The target was a DUF2255 family protein from Microbacteriaceae.

Target sequence: MTFSDVVNHLDATRVVAIITRRQDGSPTATPIWAVVIDGEPYVRSAYGETAWWYRHVMAGREVAFATEDGAVAERDKEAALSLPREAVALEAIPADDPINDRIDEALWAKYADEPSSVEETITPRARACTFRVVAP

Starting binder: MTVRVRPRPSAFDAARRNNIADAAAEEGLTGVRSVTLEGREITIEVTPDSLELLVAEMEKIATDPAFLDIIEQLRRYVERARR

The predicted pose of the binder on its target:
Amino acid sequence: MTFSDVVNHLDATRVVAIITRRQDGSPTATPIWAVVIDGEPYVRSAYGETAWWYRHVMAGREVAFATEDGAVAERDKEAALSLPREAVALEAIPADDPINDRIDEALWAKYADEPSSVEETITPRARACTFRVVAP
Amino acid sequence: MTVRVRPRPSAFDAARRNNIADAAAEEGLTGVRSVTLEGREITIEVTPDSLELLVAEMEKIATDPAFLDIIEQLRRYVERARR
Repeated sequence: MTFSDVVNHLDATRVVAIITRRQDGSPTATPIWAVVIDGEPYVRSAYGETAWWYRHVMAGREVAFATEDGAVAERDKEAALSLPREAVALEAIPADDPINDRIDEALWAKYADEPSSVEETITPRARACTFRVVAP
Repeated sequence: MTVRVRPRPSAFDAARRNNIADAAAEEGLTGVRSVTLEGREITIEVTPDSLELLVAEMEKIATDPAFLDIIEQLRRYVERARR
């Protein structure tokens, strides 16, 4: 699967599963949101630094996305870990980067039916924990 | 002991349940036996000592209002277990 196929999946899918590694090397799956702007995907931690997937990324551990619908991670982490996945790299976005306003707009557009949850993703806390998804 | 907490409604409730399980695993709290979500209720099977340690670890890093609410609910269980 190409990185372009990963971008298309992140764009087309409402809930995606990010796969990260715990300290002991074991994988864990977290259901998150993603938006694509000008062909580039972005993800945020809605609950900021409290998120262990964010902390796993900041610790320099391996990152992947499931390439099938990640909503299964909401009910069954083991099923999510059985999905095919593709490794990616994440580049941190500074909290004051102007792309953050475009990310806010894309979140409102994609997830308009969950307005209170969108509000959780556009706080200063969430902006400070934003990444661009790039090829590994 | 069995601990039950009900977070405020959010699209991220399942991610928060997963985050509690990941916190326990990262900190090596083997007394946390399970963390499950049924409907909107998070159920934790845990020893009293591990619950107290889990709450302490969550307090160090939590800035999210929904996690602060979960911590407050868990503290009531810690206080009850001390009696």

Every structure and change in binding that follows was predicted by computation, not measured.

## Variant 1: positions 26 and 61

Once E26→Y/I61→Y was made, the binder was predicted to grip far more loosely than the starting design, which remained the working design. Binder E26 had formed a salt bridge with target R61 and hydrogen bonds to target H56 and the Q23 backbone. Binder I61 had rested against target W52 and R55. Lost charge or added bulk could explain why no reliable pose emerged.

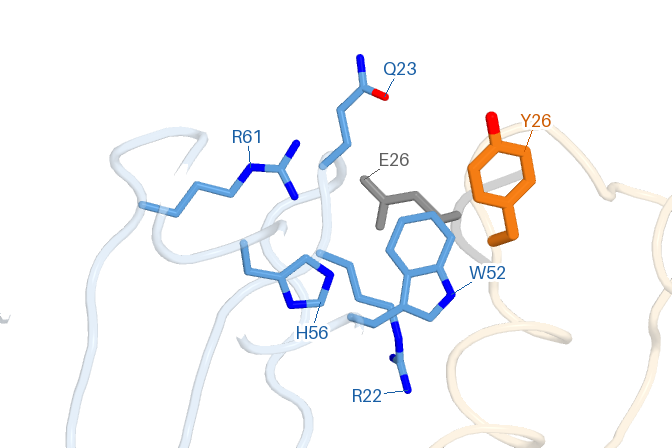
E26→Y, with the old side chain gray, the new one orange, and target R22, Q23, W52, H56 and R61 blue. Throughout, dashed lines are the polar contacts of just the one model drawn; the discussion ignores those that don't recur across predictions.

## Variant 2: positions 12 and 15

Here was the prediction for F12→N/A15→M: binding was sharply down. The binder's loop residue F12 had nestled among target W33, A46, S117, E120 and T121, while its A15 touched target P31 and Y47. Perhaps asparagine could not replace the ring, or methionine needed too much room.

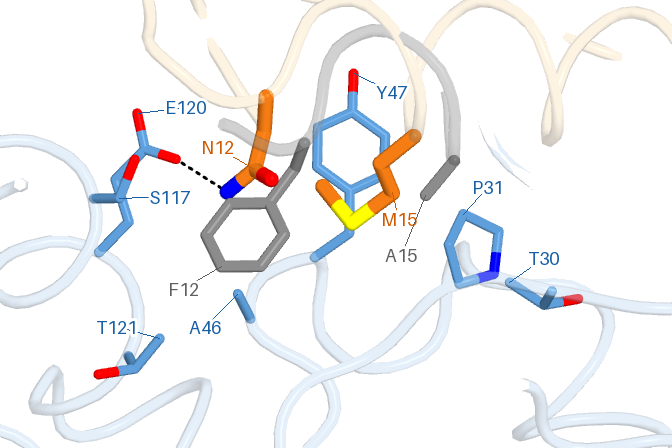
F12→N/A15→M near target P31, A46, Y47, S117, E120 and T121.

## Variant 3: positions 16 and 23

Binding was computed for R16→V/A23→Q, and the pair helped, becoming the working design. In the binder's first helix, V16 gave up arginine's salt bridge to target E120 but still lay against target Y47. Binder Q23 kept alanine's contact with target W52 and added a hydrogen bond to it. We cannot split the credit between them.

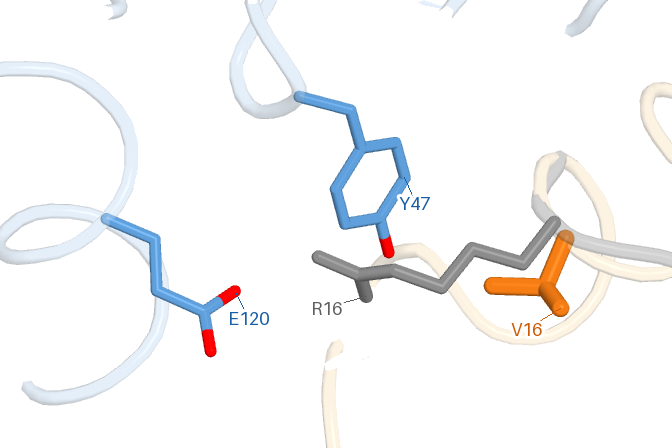
R16→V beside target Y47 and E120.

## Variant 4: positions 14 and 22

With A14→K/D22→L, the modelled grip was far looser than the working design's. Binder A14 had touched target E74, and binder D22 had paired with target R22 and K77 while hydrogen-bonding to T28. Leucine cannot make those polar bonds, a plausible cost, though the lysine may also have contributed.

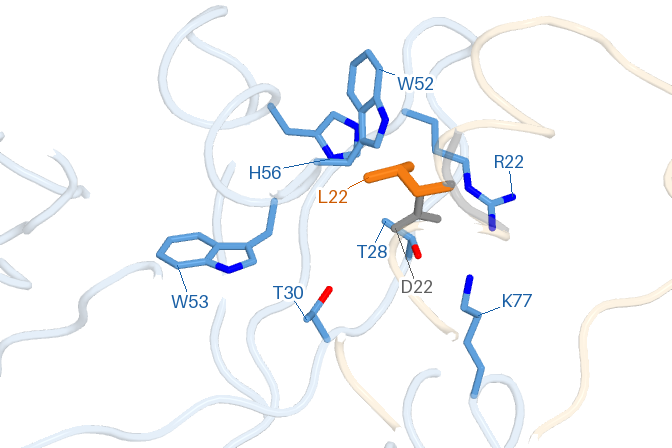
D22→L, laid onto the earlier pose, among target R22, T28, W52 and K77.

## Variant 5: position 23

For Q23→L, the call was that predicted binding fell steeply. The binder's leucine still leaned on target W52, but the hydrogen bond vanished, as did contacts elsewhere with target S117 and R125. Because this substitution came alone, we can infer that glutamine's polar tip mattered.

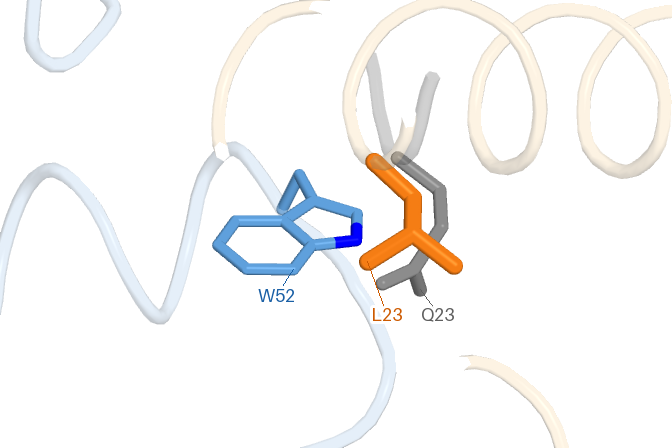
Binder Q23→L beside target W52.

## Variant 6: positions 12 and 22

Binding was modelled for F12→I/D22→Y, and it suffered badly. Isoleucine kept the binder's loop hydrophobic but removed the flat ring beside target W33 and Y47. Tyrosine removed the charge facing target R22 and K77. With no dependable pose to inspect, either loss could have been responsible.

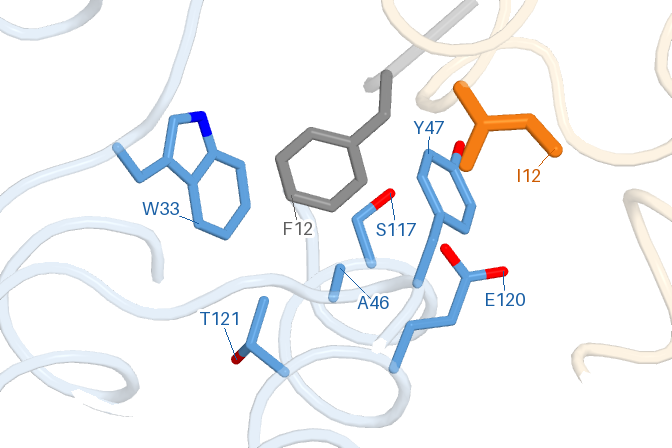
F12→I, overlaid on the earlier pose, among target W33, A46, Y47, S117, E120 and T121.

## Variant 7: position 57

Once E57→S was made, the binder was expected to hold the target more tightly, and the substitution joined the working design. This position in the binder's second helix made no lasting contact with the target as either glutamate or serine, so the contacts did not explain the gain.

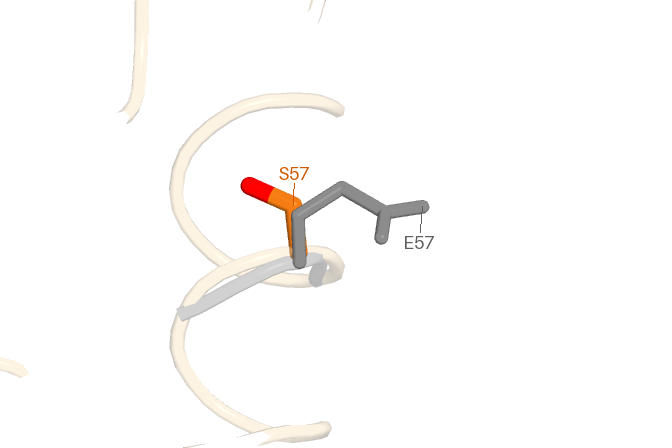
E57→S, with no target residue near enough to draw.

## Variant 8: position 18

The prediction for N18→E was that binding went far down. In the first helix, binder N18 had hydrogen-bonded to the backbone of target A29 and lain against target K77. Glutamate replaced a neutral amide with a longer, charged side chain, but the complex was too uncertain to reveal a cause.

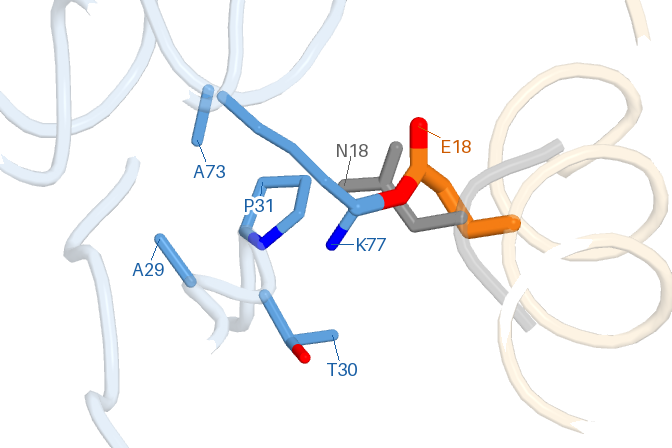
N18→E near target A29, T30, P31, A73 and K77.

## Variant 9: positions 13 and 18

Binding was computed for D13→L/N18→E, which improved it, and both substitutions were carried forward. Binder E18 hydrogen-bonded to target T28 and took over the salt bridge to target K77 from binder D22. Notice that only D13→L separated this from the previous variant, although position 13 had no steady target contact before or after. Removing a nearby negative charge may have let the helix accommodate the new one.

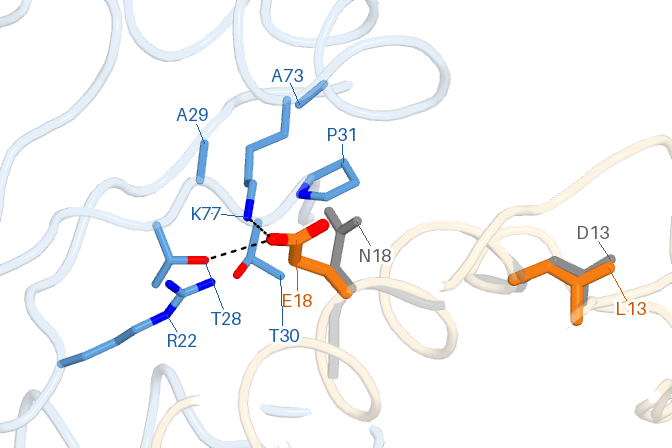
D13→L/N18→E with target R22, T28, A29 and K77.

## Variant 10: positions 61 and 66

With I61→Q/A66→M, the binder was predicted to grip about as tightly as the working design, so neither was kept. Binder Q61 stayed against target R55 but left W52, and binder M66 touched target Y47 as alanine had. Contacts gained and lost elsewhere may have balanced out.

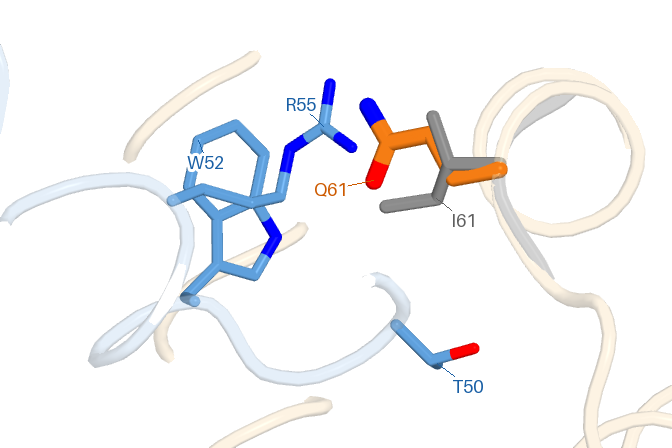
I61→Q beside target T50, W52 and R55.

## Variant 11: positions 11 and 12

Here was the call for A11→W/F12→K: computed binding plunged. Binder A11 had fitted against target W33 and E114, its backbone bonded to target S117. Tryptophan may have crowded that spot, while lysine put a charge where the F12 ring had nestled. Every replacement of F12 so far had fared poorly, though always with a second substitution.

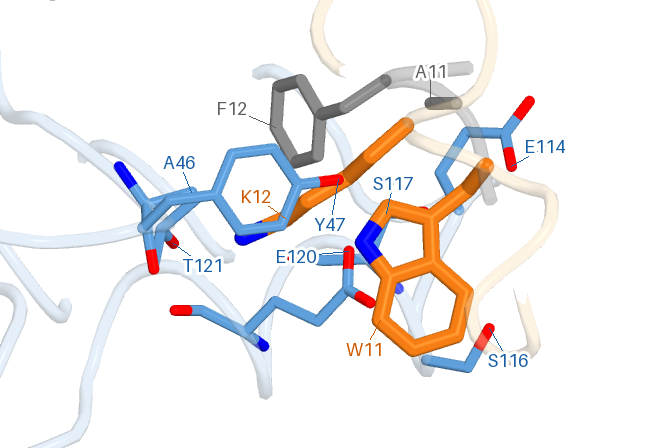
A11→W/F12→K, placed on the earlier pose, near target Y47, E114, S117, E120 and T121.

## Variant 12: positions 10 and 23

Binding was modelled for S10→R/Q23→V, which hurt it severely. Binder S10 had hydrogen-bonded to target E120, and binder Q23 to target W52. Valine, like leucine earlier, could not supply the latter bond. You might expect arginine to suit E120, but no trustworthy pose emerged to show whether it did.

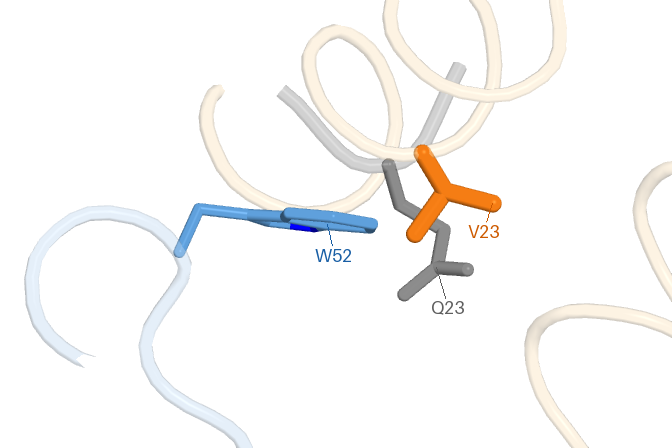
Binder Q23→V next to target W52.

## Variant 13: position 25

After A25→E, the expected grip was about the same, and the working design stood. The binder's glutamate lay against target R22 just as alanine had, without forming a salt bridge. Simply placing opposite charges near each other was apparently not enough.

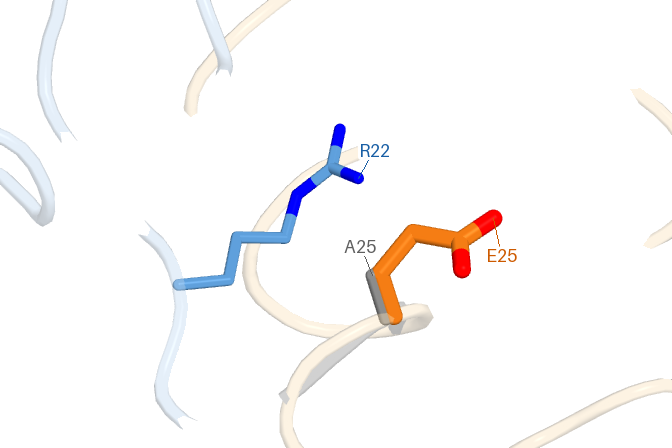
A25→E beside target R22.

## Variant 14: positions 10 and 21

For S10→D/A21→L, predicted binding was down by a wide margin. The binder's aspartate put a negative charge where serine had bonded to target E120, so repulsion was a reasonable suspect. Binder A21 had only grazed target R22, and the larger leucine's part remained unclear.

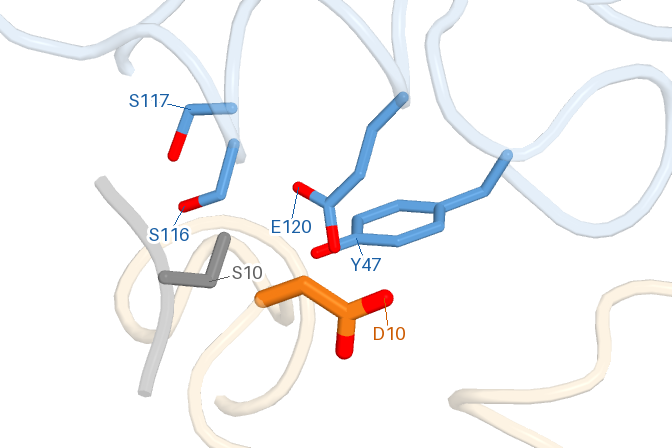
S10→D, superimposed on the earlier pose, near target Y47, S116, S117 and E120.

## Variant 15: positions 26 and 64

Binding was computed for E26→M/D64→L, and the pair weakened it greatly. Binder E26 had made a salt bridge with target R61, and the binder's loop residue D64 another with target R125. Nonpolar side chains could sustain neither, which probably contributed to the drop.

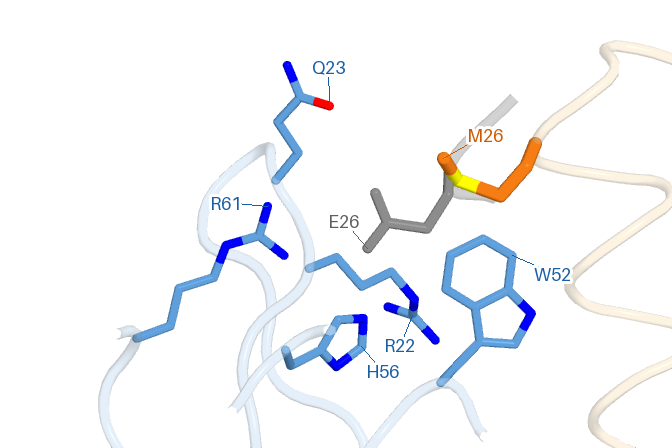
E26→M among target R22, Q23, W52, H56 and R61.

## Variant 16: positions 17 and 53

Once R17→F/L53→E was made, the predicted hold was much looser. Binder R17 had hydrogen-bonded to the backbone of target A73 and E74, which a phenyl ring cannot do. Binder L53 had no persistent target contact, though a charge there might have disturbed the binder's own fold.

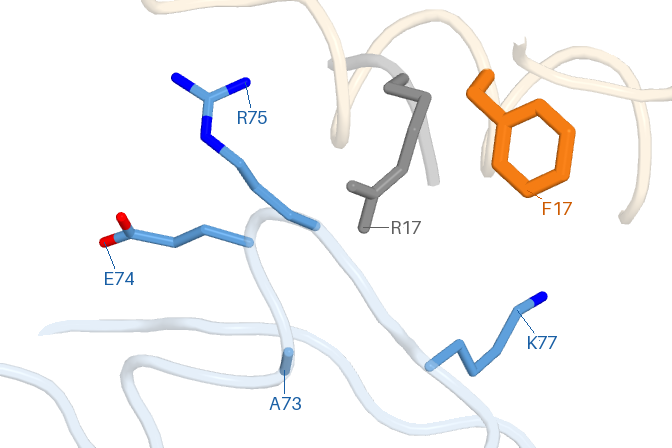
R17→F near target A73, E74, R75 and K77.

## Variant 17: position 26

Here was the prediction for E26→M alone: binding was far down. So this substitution did not need D64→L to do harm. Methionine offered similar length, which suggested that the binder relied on glutamate's polar bonds to target R61, H56 and the Q23 backbone.

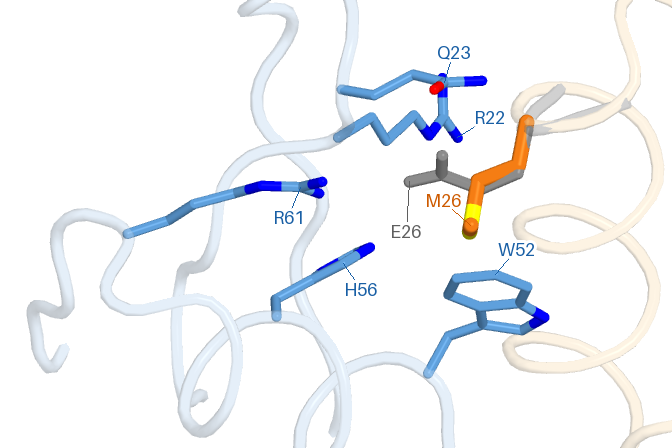
E26→M, laid onto the earlier pose, with target R22, Q23, W52, H56 and R61.

## Variant 18: position 14

Binding was modelled for A14→E, which damaged it heavily. The binder's small alanine had sat against target E74. Glutamate brought both extra bulk and a like charge, and without a settled pose we cannot separate those effects.

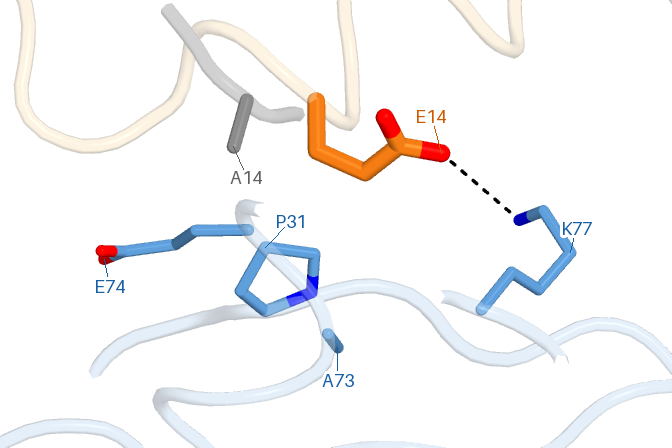
A14→E near target P31, A73, E74 and K77.

## Variant 19: positions 14 and 23

With A14→Q/Q23→N, the binder was predicted to grip far more loosely. Binder Q14 gained a hydrogen bond to the backbone of target E74, but the shorter N23 lost the one to target W52. Binder A11 also slipped off target W33 and E114. The new bond apparently could not offset those losses.

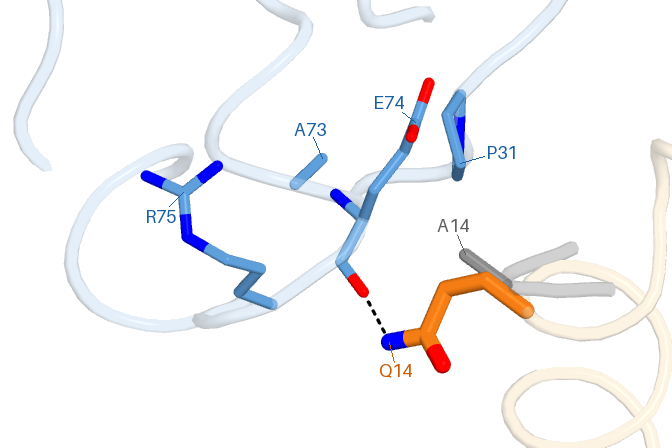
A14→Q near target P31, A73, E74 and R75.

## What this target wants

The best design was variant 9, carrying D13→L/R16→V/N18→E/A23→Q/E57→S. Its predicted binding was far better than the starting design's, and its interface was modelled with confidence.

Final sequence: MTVRVRPRPSAFLAAVRENIADQAAEEGLTGVRSVTLEGREITIEVTPDSLELLVASMEKIATDPAFLDIIEQLRRYVERARR

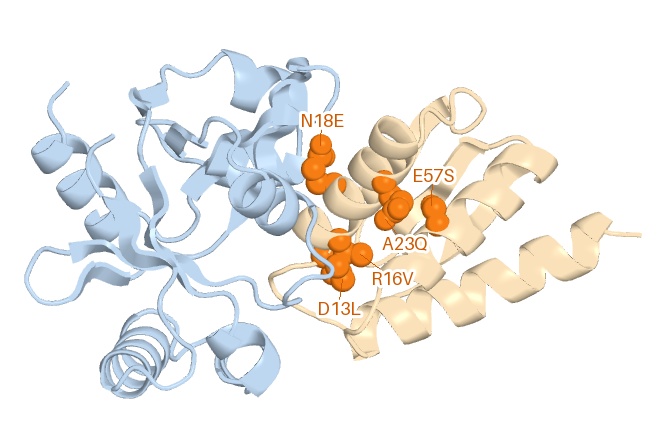
The whole final complex, with the target pale blue, the binder pale orange, and side chains that differ from the start as orange spheres.

So what should we take away? The predictions favored a first helix with well-placed polar side chains. The clearest cases were binder E26, facing target H56 and R61, and binder Q23, long enough to hydrogen-bond to target W52. Paired substitutions gave softer support to an aromatic ring at binder position 12, serine at 10, arginine at 17, and aspartates at 22 and 64. Binder V16 and F67 covered target Y47, and binder N19 bonded to the target backbone, though 19 and 67 were never varied.

The predictions also favored alanine at binder position 14, serine at 57, and glutamate at 18 only alongside leucine at 13. They argued against trading the interface's polar bonds for hydrophobic bulk at 23 and 26 and, more tentatively, against placing acids beside target E74 or E120.